Engineer: How does a small binder cover a greasy helical surface that has charged residues around its edges? That is the problem posed by this site on the bacterial penicillinase repressor.

The target sequence is: MANKQVEISMAEWDVMNIIWGKKSVSANEIVVEIQKYKEVSDKTIRTLITRLYKKEIIKRYKSENIYFYSSNIKEDDIKMKTAKTFLNKLYGGDMKSLVLNFAKNEELNNKEIEELRDILNDISKK

The starting minibinder, 92 residues long, is: HSEEEELQKEIDEGVTEIIAFLLEVIAASDSLRISQFALDQAVFAVQLFPSVAGKAIDLTKKEVEKSKGNPQLYGTFVQLLERLEAVKKKNN

This is the structural model for those sequences.
């Protein structure tokens, strides 16, 4: 399958990094690893795992009544693509647009995005 | 051939500038969610471009020092510093 949705939010990258690092992991282990460095609920992390699974970015198998997850995409491939997108926006000369583009995928609400835009405008001082 | 070195230097400078910009967002925001977003984006940029890790850490250490009078801001920059150091360690 080719081109599916290869849009991965920054929160979903936390999940993918654990999966790529361990190659096959349970949801409980993913939760434990992320919570070592990020204050986020078990429920939120499990939602991210489910989103990635429904996007077919990760796959699962059941062993001893537990689901284990592994990646359908290669880390190097998606990192290269994402780095290219990052550079294209950077060299387009619009750091505000780059930051706001990533904000759309991070579940900031419209009010928070407008607040972020205001901060970005104030920092730029034009 | 030194064209690749020149390009890499230009990329590193641009990514470093974005990271500096994100540190300013953290310092300017009263919103924990916006600060966390900016922190996450800075870490993400270093994950994509590991060559800037050293510079990102240096910039963040300066913010840690500048923020000692503001406990919430200080804690955010210390958290960022810890995450950046972890990224650098994994790439060694």
């Amino acid at each position: 399958m080719a081109n599916k949705q290869v849009e991965i939010s920054m929160a979903e990258w936390d999940v993918m990094n654990i999966i790529w690092g361990k190659k096959s992991v349970s949801a409980n282990e993913i939760v434990v690893e992320i919570q070592k460095y990020k204050e986020v609920s078990d429920k939120t992390i499990r939602t991210l795992i489910t989103r990635l699974y429904k996007k077919e970015i990760i796959k699962r198998y059941k062993s001893e009544n537990i689901y284990f997850y592994s990646s359908n995409i290669k880390e190097d491939d998606i990192k290269m693509k994402t780095a290219k997108t990052f550079l294209n926006k950077l060299y387009g000369g619009d750091m505000k647009s780059l930051v706001l583009n990533f904000a759309k995928n991070e579940e900031l609400n419209n009010k928070e995005i407008e607040e972020l835009r205001d901060i970005l405008n104030d920092i730029s001082k034009k | 051939h030194s064209e690749e070195e020149e390009l890499q230097k230009e990329i590193d400078e641009g990514v470093t500038e974005i990271i500096a910009f994100l540190l300013e967002v953290i310092a300017a925001s009263d919103s924990l969610r916006i600060s966390q977003f900016a922190l996450d984006q800075a870490v993400f940029a270093v994950q994509l471009f590991p060559s800037v890790a050293g510079k990102a850490i240096d910039l963040t250490k300066k913010e840690v020092e500048k923020s000692k009078g503001n406990p919430q801001l200080y804690g955010t920059f210390v958290q960022l510093l810890e995450r950046l150091e972890a990224v650098k360690k994994k790439n060694n």

Analyst: It lays its first two helices against the site. Every structure and binding outcome here is a computed prediction, not a measurement. Each design adds mutations to the template, meaning the best binder so far.

Engineer: Tell me whether I34K leaves binding better or worse than the template's.

Analyst: Far worse, by prediction. On binder helix 2, I34 rests against target E115, L116 and I119, and with lysine no reliable pose emerges. Despite the nearby glutamate, this spot seems to need a nonpolar side chain.

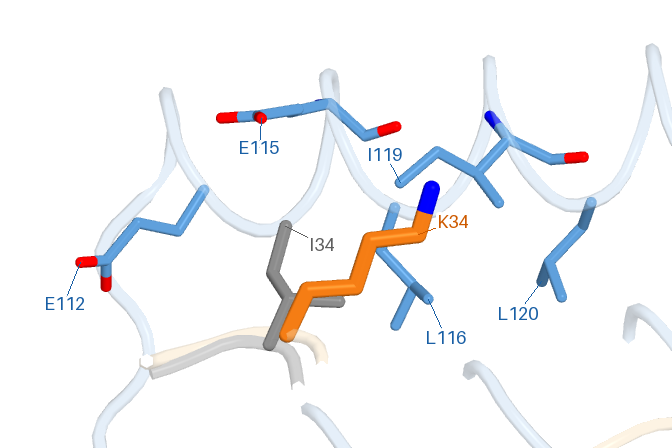
I34K laid onto the template's pose, with the old side chain gray, the new one orange, and target E115, L116 and I119 among the blue residues. Only one of the repeated predictions is pictured each time, with dashes for its possible hydrogen bonds; the text follows the consensus of the predictions, so the two can differ.

Engineer: Does G14F with Q47L tend to improve or spoil binding?

Analyst: It tends to spoil predicted binding. On binder helix 1, G14 only grazes target L90, whereas phenylalanine meets L90 and Y91. On helix 2, Q47 skims target N17 and K79, whereas leucine contacts W13 and makes a backbone hydrogen bond to K79. However, binder I34 loses target I119, and binder A45 loses target F86. The new contacts may unseat existing ones, though neither mutation can be blamed alone.

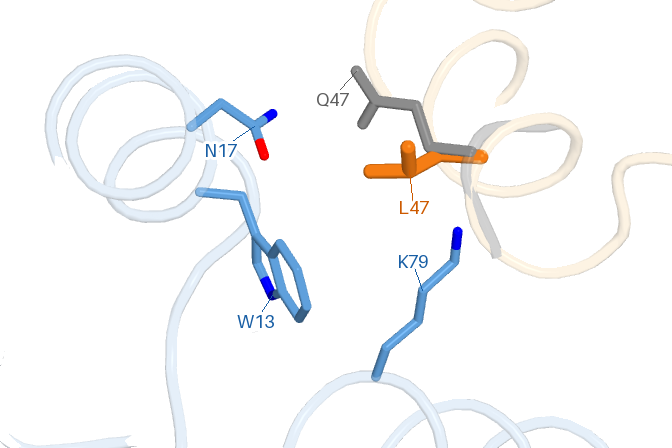
Q47L beside target W13, N17 and K79.

Engineer: Does E24F sacrifice binding strength?

Analyst: Yes, predicted strength falls. On binder helix 1, E24 touches target I123, and the ring reaches I119 too. Binder V25 gains target L116 and L120, but binder F21 loses target V99 and L120, and binder I34 trades target L116 for E112. The added bulk apparently rearranges the packing at a net cost.

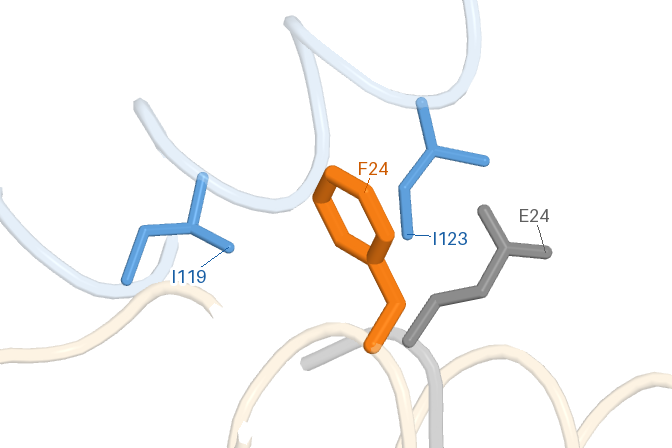
E24F with target I119 and I123.

Engineer: Is the design with I18N and L48R worse than the template?

Analyst: Yes, it is predicted to bind far worse. Binder I18, on helix 1, sits among target F86, L90, M95 and L98, while binder L48, on helix 2, lies against target T82 and F86. The mutant has no dependable pose. Polar groups probably suit these surfaces poorly, but the two effects cannot be separated.

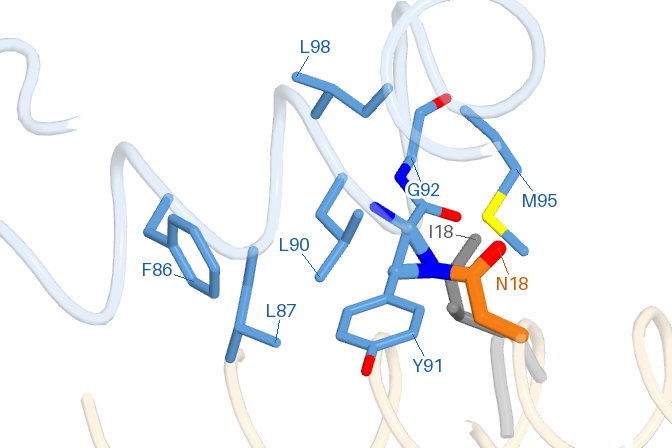
I18N near target F86, L90, M95 and L98.

Engineer: Do I18R and L22F leave binding better or worse?

Analyst: Far worse in the prediction, with no convincing bound arrangement. Arginine would bring charge into the nonpolar cluster around target F86 and L98. One turn along the binder helix, phenylalanine might crowd target V99, which L22 contacts. Either could be responsible.

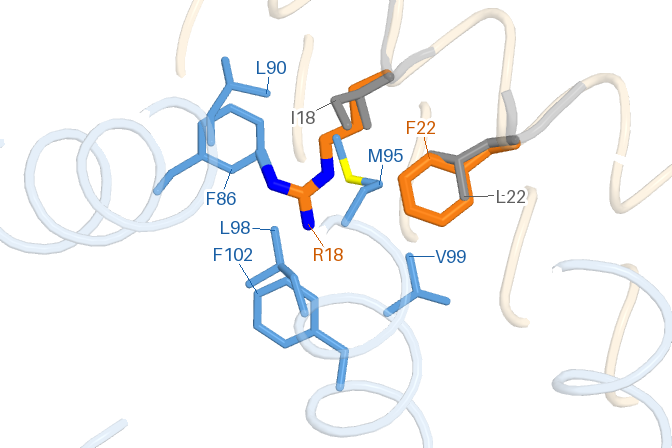
I18R and L22F with target F86, L90, M95, L98, V99 and F102.

Engineer: Could you tell me whether S29I with L48Y improves or spoils binding?

Analyst: The pair badly spoils predicted binding. S29, in a binder loop, hardly reaches target I119, while binder L48 leans on target T82 and F86. Tyrosine may be too large there, but with two mutations and no trustworthy pose, the cause stays open.

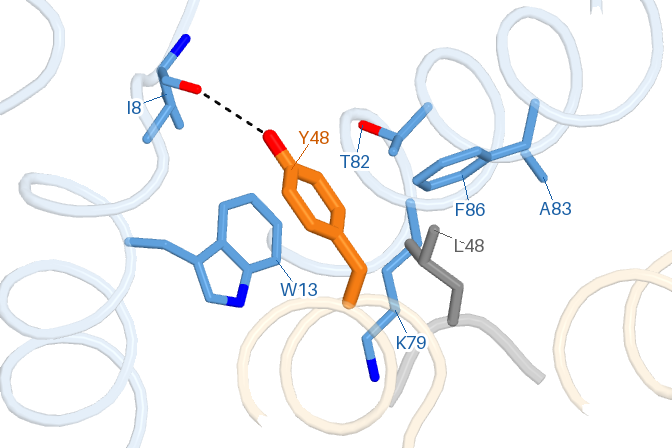
L48Y near target W13, K79, T82 and F86.

Engineer: Do S31N and A45T sacrifice strength?

Analyst: No, predicted strength improves, and this becomes the template. In the binder loop before helix 2, S31 only brushes target E115, whereas the longer asparagine hydrogen bonds to it. On helix 2, T45 keeps alanine's contact with target F86. The new bond is a plausible reason, though threonine may contribute.

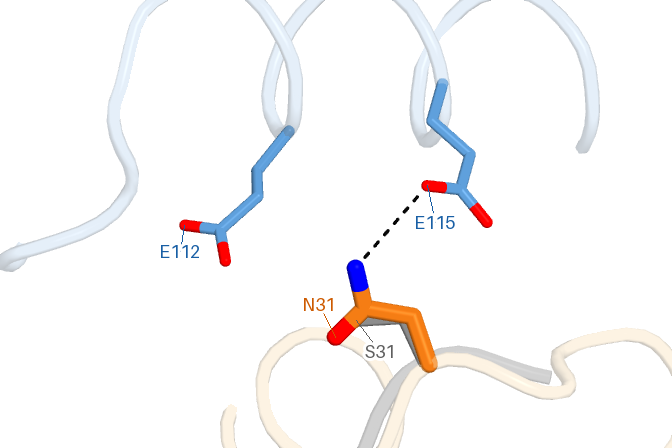
S31N beside target E112 and E115.

Engineer: Is the design with F37A and F44R worse than this template?

Analyst: Yes, far worse, as computed. Both rings project from binder helix 2. F37 nestles among target M10, V99, F102, A103, E106, L108 and L116, and binder F44 covers target M10, W13 and F102. The mutant cannot be placed with confidence, presumably because it empties a pocket, puts charge on a greasy patch, or both.

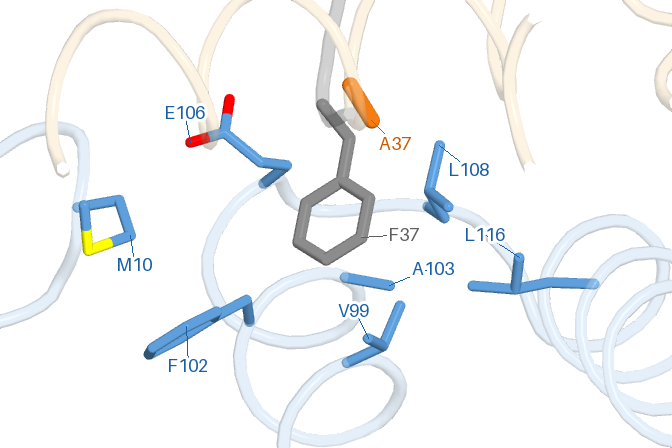
F37A amid target M10, V99, F102, L108 and L116.

Engineer: Tell me whether F37L leaves binding better or worse.

Analyst: Predicted binding is far worse. Leucine keeps target M10, A103, E106 and L108 but loses V99, F102 and L116. The template's backbone hydrogen bond from binder E10 to target Y91 also disappears. Being hydrophobic seems insufficient here without the ring's reach and breadth.

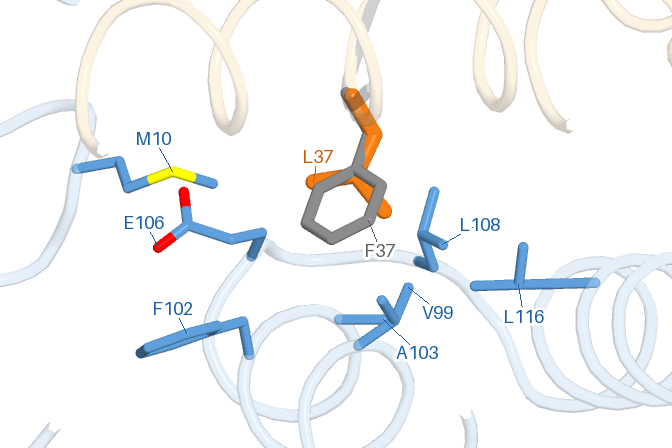
F37L with target M10, V99, F102, A103, E106, L108 and L116.

Engineer: Does L48D tend to improve or spoil binding?

Analyst: It is expected to spoil it severely. Leucine covers target T82 and F86, while aspartate yields no credible pose. This mutation isolates binder position 48, where a short, charged side chain probably pays for shedding water without replacing the nonpolar contact.

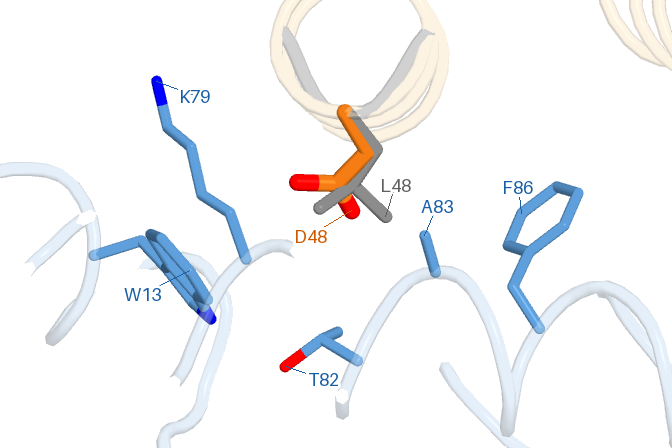
L48D laid onto the template's pose, near target K79, T82 and F86.

Engineer: Do E10I and L48W cost binding strength?

Analyst: Yes, much of the predicted strength goes. On binder helix 1, E10 makes that backbone bond to target Y91, and binder L48 meets target T82 and F86. The mutant's placement is too uncertain to give new contacts. Tryptophan may overfill leucine's space, although E10I could share the blame.

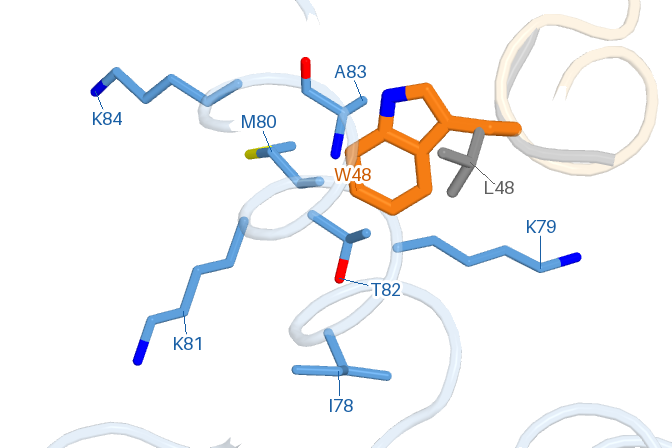
L48W laid onto the template's pose, alongside target K79, T82 and A83.

Engineer: Is the design with E10A and Q79K worse at binding?

Analyst: No, it is predicted to be about equivalent, so the template stays. Binder A10 now just grazes target Y91. On binder helix 4, Q79 hydrogen bonds to the backbone of target Y37, whereas lysine finds no lasting partner. Neither bond appears essential.

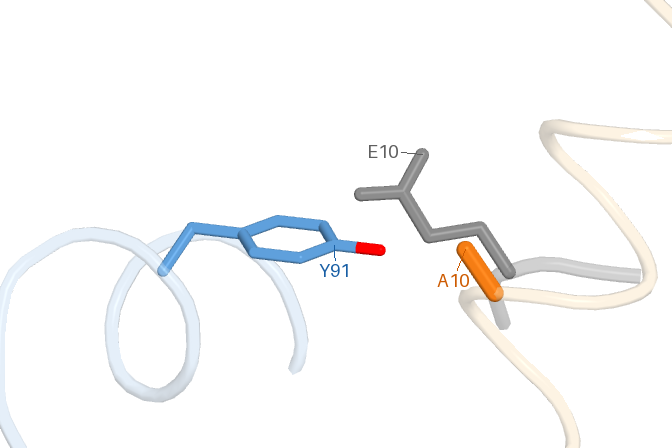
E10A beside target Y91.

Engineer: Does L48F leave binding better or worse?

Analyst: Far worse, the prediction says. The ring keeps target T82 and reaches W13 and K79, but gives up F86. Binder E10 loses its bond to target Y91, and binder F21 loses target K96. Together with aspartate, this suggests that the position needs both leucine's greasiness and its moderate size.

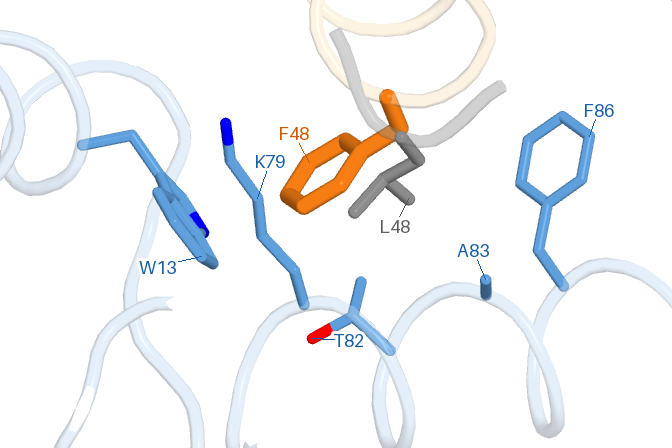
L48F with target W13, K79, T82, A83 and F86.

Engineer: Does E10A alone improve or spoil binding?

Analyst: It seems to do neither in the prediction, and is not carried forward. Alanine retains the backbone hydrogen bond to target Y91, which fits an interaction that does not require the glutamate side chain.

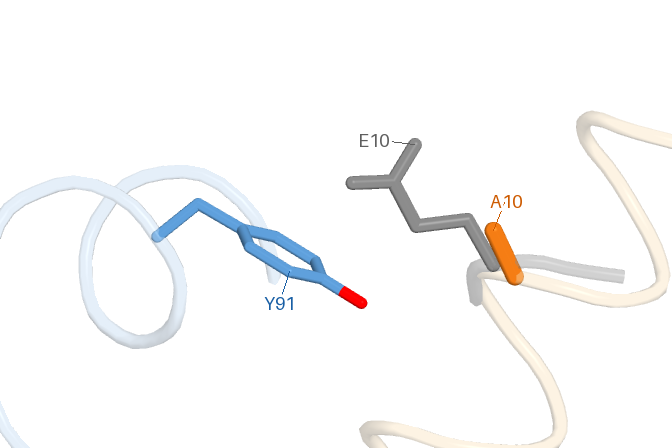
The single mutation E10A with target Y91.

Engineer: Does I18F sacrifice binding strength?

Analyst: No, modelled strength improves, and F18 joins the template. The ring keeps target F86, L90, M95 and L98 and adds V99. Binder E17 gains target M95 and binder D40 gains target M10, while binder L22 and V25 lose target V99 and I119, respectively. A larger nonpolar group seems to fill this hollow better, consistent with the poor showing of the designs carrying asparagine or arginine here.

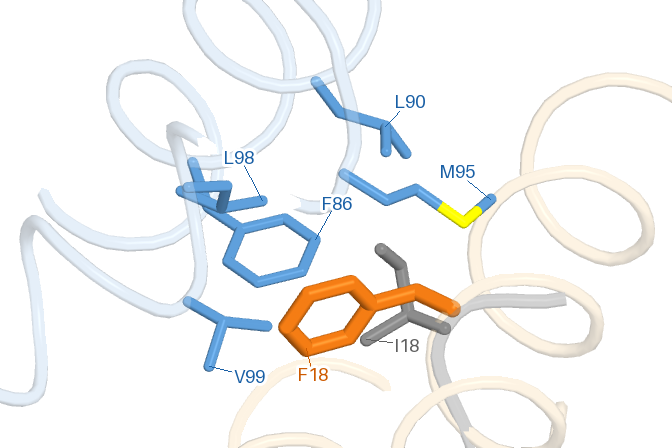
I18F among target F86, L90, M95, L98 and V99.

Engineer: Is the design with Q36K and Q41S worse than that template?

Analyst: No, it is predicted to be better, and both mutations are kept. Both lie on binder helix 2. Position 36 has no persistent target contact before or after, and S41 touches target M10 and F102 just as glutamine does. The contacts do not explain the gain, and neither mutation can take the credit alone.

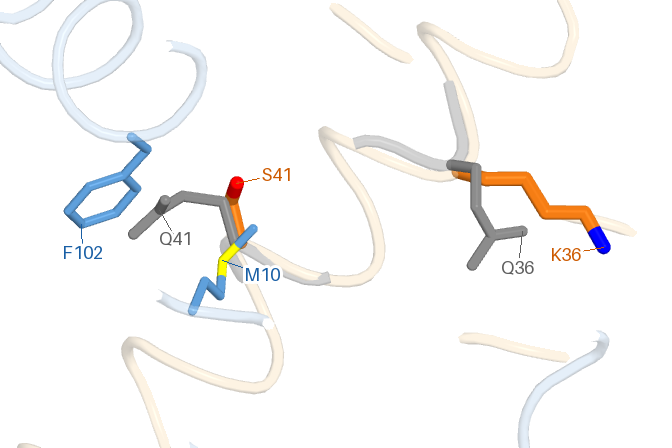
Q41S and Q36K with target M10 and F102.

Engineer: Tell me whether N31R with F49T leaves binding better or worse.

Analyst: Neither; predicted binding looks about equal, so the template stands. Both positions are in binder loops. Arginine replaces the hydrogen bond to target E115 with salt bridges to E112 and E115. Threonine keeps target F86 but drops A83 and L87. Meanwhile binder V15 gains target F86, and binder L48 gains target A83 and F86. Gains and losses may cancel.

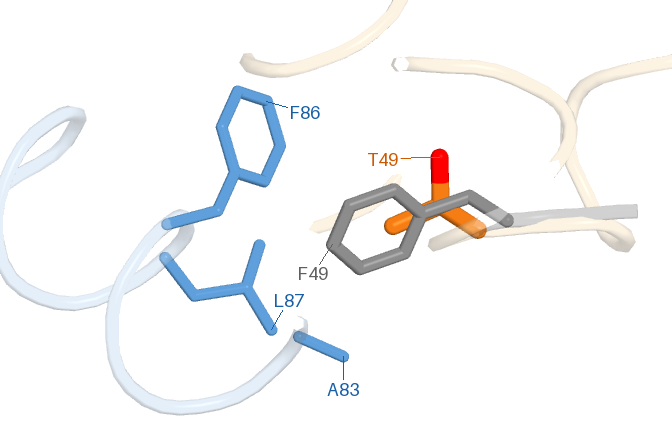
F49T beside target A83, F86 and L87.

Engineer: Which design is best overall?

Analyst: The one carrying I18F, S31N, Q36K, Q41S and A45T. It is predicted to bind far better than the start, with a confidently modelled interface.

Its sequence is: HSEEEELQKEIDEGVTEFIAFLLEVIAASDNLRISKFALDSAVFTVQLFPSVAGKAIDLTKKEVEKSKGNPQLYGTFVQLLERLEAVKKKNN

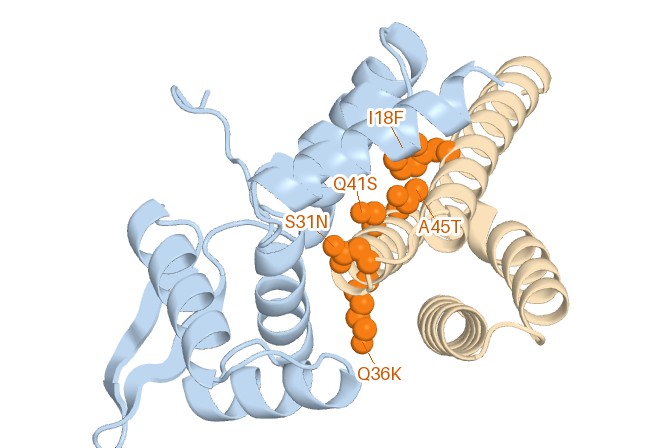
The whole final complex, with the target pale blue, the binder pale orange, and side chains that differ from the start as orange spheres.

Engineer: What does this target want from a binder?

Analyst: The predictions favor a closely fitted nonpolar core. Binder positions 18 and 37 do best with phenylalanine, one beside target F86 and L98, the other beside target M10 and F102. They favor keeping isoleucine at binder position 34 and leucine at 48. Binder F21 and F44 extend the core, though no single mutation tests them.

At the rim, the favored design offers polar partners: binder N31 to target E115, binder R33 to target E112, and binder D40 to target K38. Binder position 10 tolerates alanine. The predictions argue against putting charge in the core, shrinking binder F37, or placing aromatic rings at binder positions 24 and 48, where added contacts can come at the expense of existing ones.